Student: The target is a peptidoglycan-binding protein from Streptomyces: MDGGPASPANCEPFPGASFFHTGKKSPVIAAMHHRLVAEGCNRYQSSVNADVWGPGDVKSYAAWQQKLDFAGDDANGIPGKTSWDKLKVPNV

The starting antibody Fv, numbered sequentially along each chain, is: VH: QVKLVQSGAEVKKPGASVKVSCKASGYTFTNYDMAWVRQAPGQGLEWIGEIDPEDGEANYAQKFQGRATMTADTSTSTVYMELSSLRSEDTAVYYCARTFRDGSVMAVWGQGTTVTVSS VL: DIQMTQSPSSLSASVGDRVTITCQASQDVGIFLNWYQQKPGKAPKLLIYYIDNLKSGVPSRFSGSGSGTDYTFTISSLQPEDIATYYCQQDFSEPYTFGGGTKVEIK

Modelled complex:
């Protein structure tokens, strides 16, 4: 899968920040993982369990936020609607 | 360098309206939401709502729905909060606060504006 | 609305003491729990966001912990400049409610 951004009509809506907790398993997290890798934001130690939220997701999402020019405390690795919508995660 | 400067103190009678301003500098105004929080004398903090300056959309606590109106002027980098039908219990210090770029954590605060409502 | 219950409402401690403040949410707020400091006559200041992340420039003697509905704020060694009221706040669900505050004084 090339991991390119979804078209606007086919984006997974922001599932809410509470969705992203340690151990959460979802195909939405796997889709996010692939988009982060495609954006050059890969900070994962392994591709195993790509559908489970963990420290690699926090680090990789922080890299995405930094790519969006979020700085300091704004690049904390916790997804928000602004950064999520710009990632254009395909709906699952 | 991020700075929020609020308008001066106001004294109002019950039934009037008040409009408090919050002028932002040192950052890209439309990239961050602005929250409003109040504090009655000797009491704690109460969230009123927040506005997205990019599109002017605002969300209000239900308690203030219909009385509070937030607007943003991107040409002056200023957010306004207007509270109508004032009562004595609206006497408080009113704060604006800029949130994180994502989410609603209130990272930078204005100095506060004292609003006194008395007969 | 999510109620945030802080305890104690006030405390006095000596310079160098460990100070602990608790905050209980009426429902699980996940990581969306923040701590603010307000010195007399001043605006609140963010200290800790998302349970345990120290805001840039905040001294390391401040820390946070917790999960579910029970959260804790700690000052490891109280300093004279820490005289303030401390507030927890949730940003999980609107309206984003604050705890009632804990006034910290030096004996």
């Amino acid at each position: 899968m090339d991991g390119g951004p979804a078209s606007p009509a086919n984006c997974e809506p922001f599932p809410g920040a509470s969705f992203f907790h340690t151990g959460k398993k979802s195909p939405v997290i796997a889709a996010m993982h692939h988009r982060l890798v495609a954006e050059g934001c890969n900070r994962y130690q392994s591709s195993v369990n790509a559908d489970v939220w963990g420290p690699g997701d926090v680090k990789s999402y922080a890299a995405w936020q930094q790519k969006l020019d979020f700085a300091g405390d704004d690049a904390n690795g916790i997804p928000g609607k602004t950064s999520w919508d710009k990632l254009k995660v395909p709906n699952v | 360098q991020v700075k929020l400067v609020q308008s001066g103190a106001e004294v109002k009678k019950p039934g009037a309206s008040v409009k408090v301003s919050c002028k932002a500098s040192g950052y890209t105004f439309t990239n961050y939401d602005m929250a409003w929080v109040r504090q009655a004398p000797g009491q704690g903090l109460e969230w009123i709502g927040e506005i997205d300056p990019e599109d002017g959309e605002a969300n209000y606590a239900q308690k203030f729905q219909g009385r509070a109106t937030m607007t943003a002027d991107t040409s002056t980098s200023t957010v306004y909060m207007e509270l109508s039908s004032l009562r004595s219990e609206d006497t408080a210090v009113y704060y604006c606060a800029r949130t994180f770029r994502d989410g609603s954590v209130m990272a930078v605060w204005g100095q506060g504006t004292t609003v006194t409502v008395s007969s | 609305d999510i109620q945030m219950t802080q305890s104690p409402s006030s405390l006095s401690a000596s310079v160098g003491d460990r100070v602990t403040i608790t905050c209980q949410a009426s429902q699980d707020v996940g990581i969306f729990l923040n701590w603010y400091q307000q010195k007399p006559g001043k605006a609140p200041k963010l200290l800790i966001y998302y349970i345990d992340n120290l805001k840039s420039g905040v001294p390391s003697r401040f820390s946070g912990s917790g999960s579910g509905t029970d959260y804790t704020f700690t000052i490891s060694s109280l300093q004279p400049e820490d005289i303030a009221t401390y507030y927890c706040q949730q940003d999980f669900s609107e309206p984003y409610t604050f705890g009632g505050g804990t006034k910290v004084e030096i004996k």

Tutor: All structures and changes in binding here are computational predictions, not measurements.

Student: What happens with heavy-chain F100L + light-chain F92Y?

Tutor: Predicted affinity decreases. In the parent sequence, heavy-chain F100 in CDR-H3 rests against target D73, and light-chain F92 in CDR-L3 against target S18. Leucine removes one ring and tyrosine adds a hydroxyl to the other, but the variant's placement is too uncertain to show which matters.

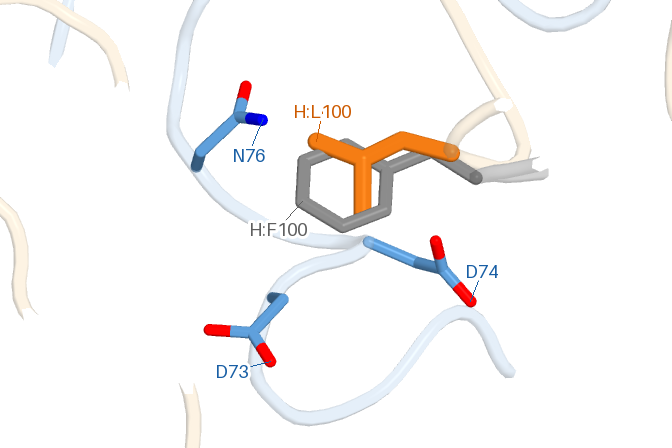
Heavy-chain F100L near target D73, D74 and N76, with the old side chain gray, the new one orange and target residues blue. Each close-up shows one of several predicted models, with close polar atoms joined by dashes; the text counts only contacts that most of the models share.

Student: And heavy-chain F100L + light-chain F92Y + S93A?

Tutor: This also ranks lower than the parent sequence, again without a reliable pose. Light-chain S93 has no steady target contact, and trimming it to alanine does not rescue the other two swaps.

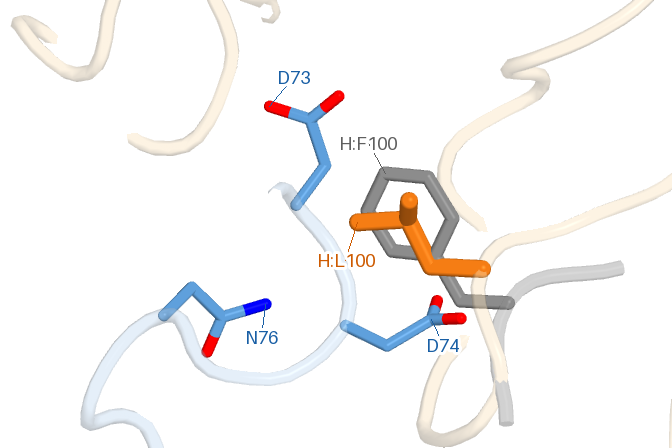
Heavy-chain F100L beside target D73, D74 and N76.

Student: How does heavy-chain R101D + light-chain Y49L + Y50E fare?

Tutor: Predicted affinity decreases sharply. Heavy-chain R101 lies against target F70 and D74, with a backbone hydrogen bond to D74. Light-chain Y49, in the framework, hydrogen-bonds to target D73, while Y50 in CDR-L2 covers target N76 and I78. The new contacts are unresolved, but adding two negative charges near an acidic loop plausibly causes repulsion.

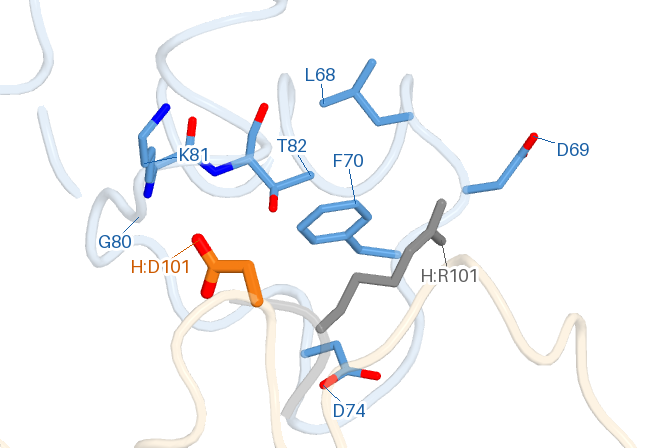
Heavy-chain R101D, laid onto the parent sequence's pose, near target D69, F70 and D74.

Student: What about heavy-chain D102K + light-chain I31Y + F92M?

Tutor: It ranks far lower, with no dependable placement. Heavy-chain D102 sits against target F70 and G80, and hydrogen-bonds to the backbone of target T82 and S83, as well as the S83 side chain. A carboxylate suits the exposed backbone NH groups at the start of a helix, and lysine cannot accept those bonds. The light-chain swaps may also disturb I31 on target I78 and F92 on target S18.

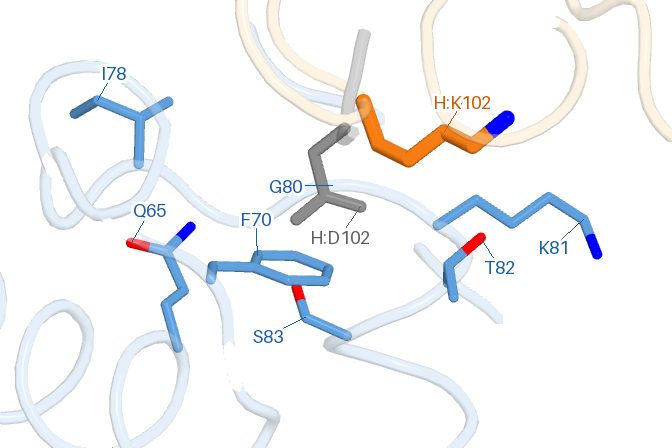
Heavy-chain D102K among target F70, G80, T82 and S83.

Student: What does heavy-chain R101F + light-chain I31M + F32M do?

Tutor: It brings a large decrease in predicted affinity. Phenylalanine removes heavy-chain R101's positive charge beside target D74. In CDR-L1, flexible methionines replace light-chain I31, which touches target I78, and F32, which touches target A17 and S18. Both charge and fit could suffer, though the pose is too doubtful to tell.

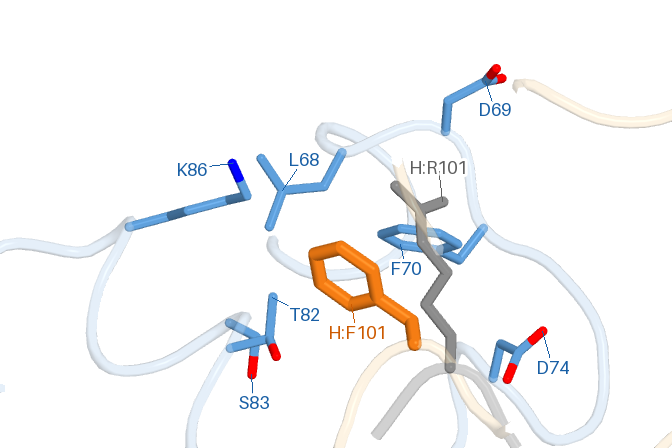
Heavy-chain R101F near target F70 and D74.

Student: And heavy-chain R101Y + D102E + light-chain Y49V?

Tutor: That ranks far lower, and no clear pose emerges. Glutamate keeps the charge of heavy-chain D102, but may be too long for the bonds at target T82 and S83. Arginine's charge and light-chain Y49's hydroxyl disappear too, so length alone cannot be blamed.

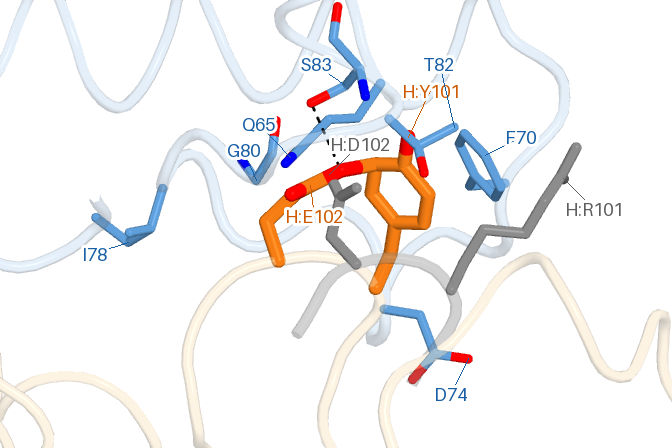
Heavy-chain R101Y + D102E with target F70, D74, T82 and S83.

Student: What comes of heavy-chain S104T + light-chain I51A + S93A?

Tutor: Predicted affinity increases, and all three swaps join the parent sequence. None of these positions, in CDR-H3, CDR-L2 and CDR-L3 respectively, touches the target steadily before or after. Heavy-chain D102 does gain packing against target T82. The loops may settle differently, but the contacts do not identify the swap responsible.

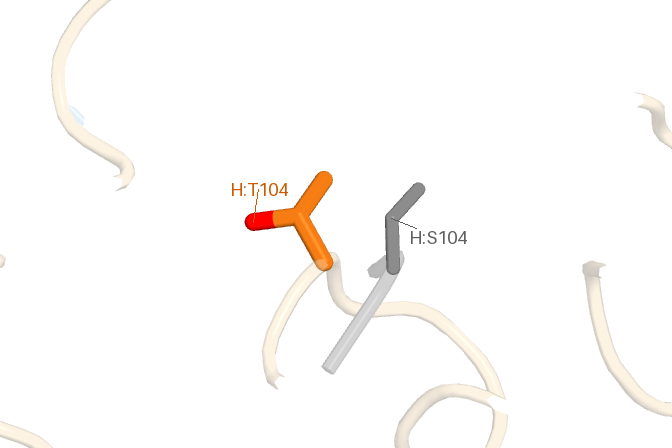
Heavy-chain S104T, with no target residue close enough to draw.

Student: How about heavy-chain D102L + light-chain Y50N?

Tutor: Against the new parent sequence, it ranks far lower. Leucine is roughly aspartate's shape but cannot make its hydrogen bonds to target S83, and asparagine offers target N76 and I78 less surface than tyrosine. These are inferences, as the variant has no trustworthy pose.

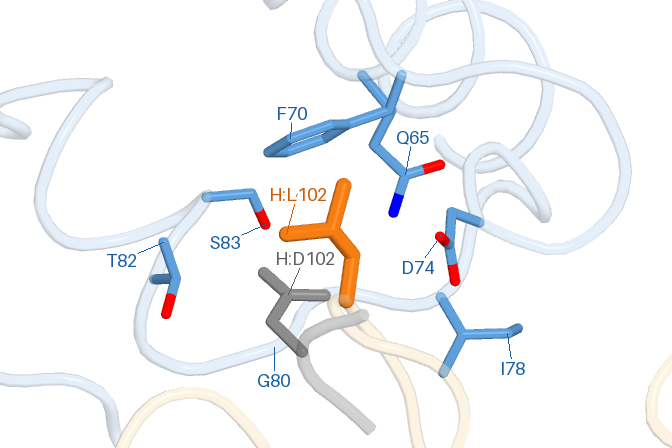
Heavy-chain D102L near target F70, G80, T82 and S83.

Student: What follows from heavy-chain D102Y + light-chain L54N?

Tutor: Predicted affinity decreases steeply, and the placement becomes uncertain. Light-chain L54 in CDR-L2 only grazes target D73, so the likelier cause is a bulky ring replacing heavy-chain D102's compact carboxylate beside target G80 and S83.

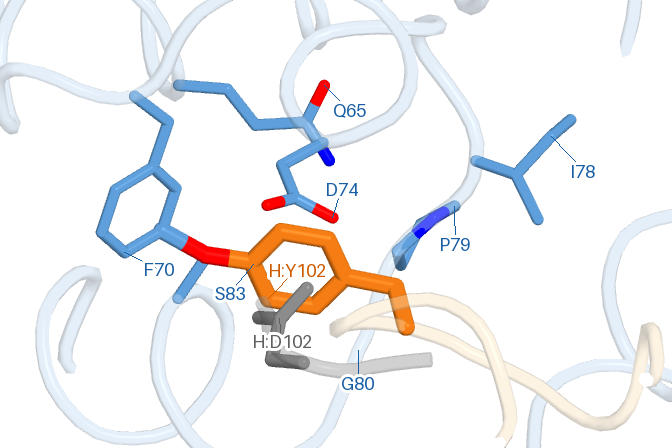
Heavy-chain D102Y with target F70, G80 and S83.

Student: And heavy-chain R101G + light-chain Y49S?

Tutor: The pair ranks far lower, without a settled pose. Glycine leaves no side chain to lie on target F70 and D74, and may loosen CDR-H3. Serine keeps a hydroxyl, but probably cannot reach target D73 as tyrosine does.

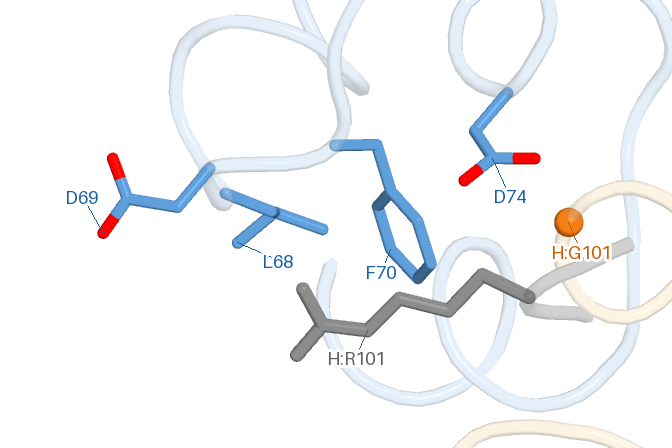
Heavy-chain R101G near target F70 and D74.

Student: Where does heavy-chain Y32Q + light-chain F32M + F92Y land?

Tutor: It ranks lower. Heavy-chain Y32 in CDR-H1 hydrogen-bonds to target D74, whereas glutamine hardly reaches it. Light-chain M32 keeps target A17 and S18 but loses the contact with I78 that F32 has in this parent sequence. Light-chain Y92 still meets target S18.

Packing is also lost between light-chain I31 and target I78, light-chain Y49 and target D73, and heavy-chain D102 and target T82. Heavy-chain D102 now packs against target S83, and hydrogen bonds link heavy-chain R101 to target D69's backbone and light-chain Y49 to target N76, but these gains apparently do not compensate.

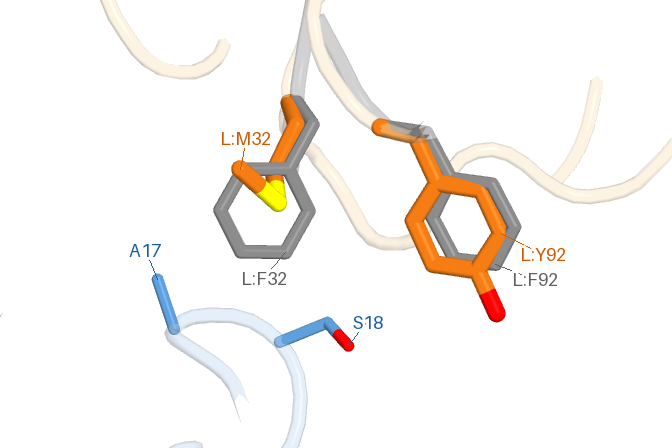
Light-chain F32M + F92Y near target A17 and S18, with the old binder laid onto the new pose.

Student: What about heavy-chain F100W + D102L + light-chain L54V?

Tutor: Predicted affinity decreases greatly, with no convincing pose. Leucine again removes the carboxylate that bonds to target S83. Tryptophan may crowd target D73, while valine alters only a marginal contact there.

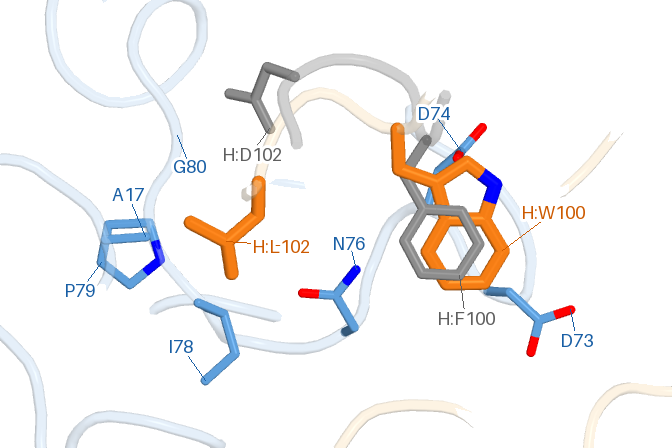
Heavy-chain F100W + D102L, laid onto the parent sequence's pose, near target D73, D74 and G80.

Student: How does heavy-chain F100L + G103S do?

Tutor: It ranks higher and becomes the parent sequence. Heavy-chain L100 packs against target D73 as phenylalanine does, and heavy-chain Y32 gains packing on target D74. Heavy-chain S103, like the glycine, makes no steady contact, but might restrain CDR-H3. F100L also appears in two lower-ranking trials, so their shared light-chain F92Y may be the problem, or leucine may need these new surroundings.

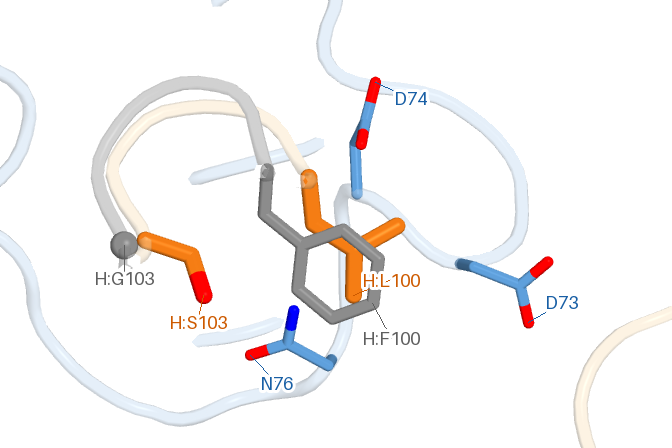
Heavy-chain F100L + G103S near target D73, D74 and N76.

Student: And heavy-chain D102P + light-chain Y49R?

Tutor: Predicted affinity decreases markedly. Heavy-chain D102 now bonds to the backbone of target K81, T82 and S83, and to the T82 and S83 side chains. Proline's side chain can do none of this. Arginine might in principle pair with target D73, but no reliable pose supports that.

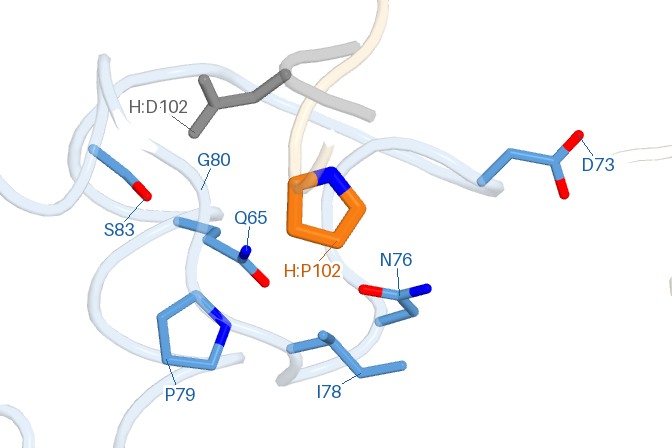
Heavy-chain D102P near target I78, G80 and S83.

Student: What happens with heavy-chain L100N + light-chain Y50L?

Tutor: It ranks far lower, and its contacts cannot be resolved. Asparagine replaces nonpolar packing at target D73 with a polar group, while leucine removes the flat ring over target N76 and I78. Either could matter.

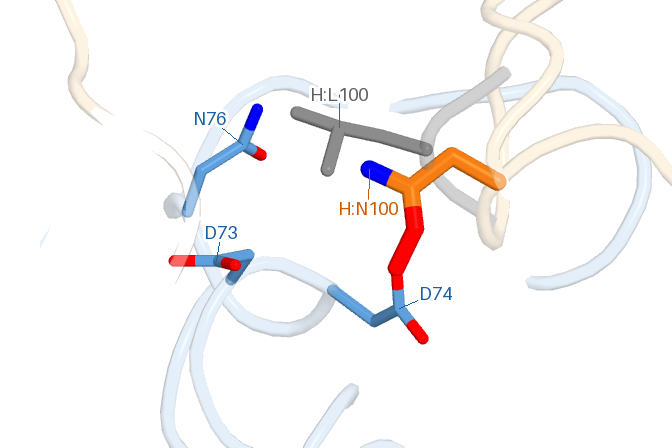
Heavy-chain L100N beside target D73, D74 and N76.

Student: Which design is best overall?

Tutor: The one with heavy-chain F100L + G103S + S104T + light-chain I51A + S93A. It ranks far higher than the start, with a confidently predicted interface: VH: QVKLVQSGAEVKKPGASVKVSCKASGYTFTNYDMAWVRQAPGQGLEWIGEIDPEDGEANYAQKFQGRATMTADTSTSTVYMELSSLRSEDTAVYYCARTLRDSTVMAVWGQGTTVTVSS VL: DIQMTQSPSSLSASVGDRVTITCQASQDVGIFLNWYQQKPGKAPKLLIYYADNLKSGVPSRFSGSGSGTDYTFTISSLQPEDIATYYCQQDFAEPYTFGGGTKVEIK

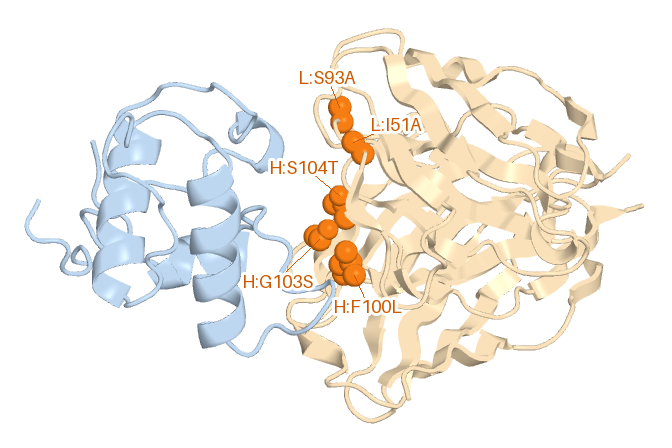
The final complex, with the target pale blue, the binder pale orange and side chains that differ from the start as orange spheres.

Student: So what does this target want from a binder?

Tutor: The predictions favor a short carboxylate, heavy-chain D102, at the helix beginning with target K81, T82 and S83, and a long, positive heavy-chain R101 across target F70 and D74. They favor hydrogen-bond donors around the acidic loop: heavy-chain Y32 for target D74, and light-chain Y49 and S56 for target D73, which also forms a salt bridge with light-chain K55.

Nonpolar and aromatic side chains complete the fit: heavy-chain L100 on target D73, light-chain I31, F32 and Y50 around target I78, and light-chain F32 and F92 at target S18.

Avoid replacing heavy-chain R101 or D102, or light-chain Y49 or Y50, and be wary of added negative charge near target D73 and D74. Every variant changing those four positions ranks far lower, though always with other swaps present. The predicted gains come from modest swaps, mostly just outside the contact surface, that leave these anchors in place.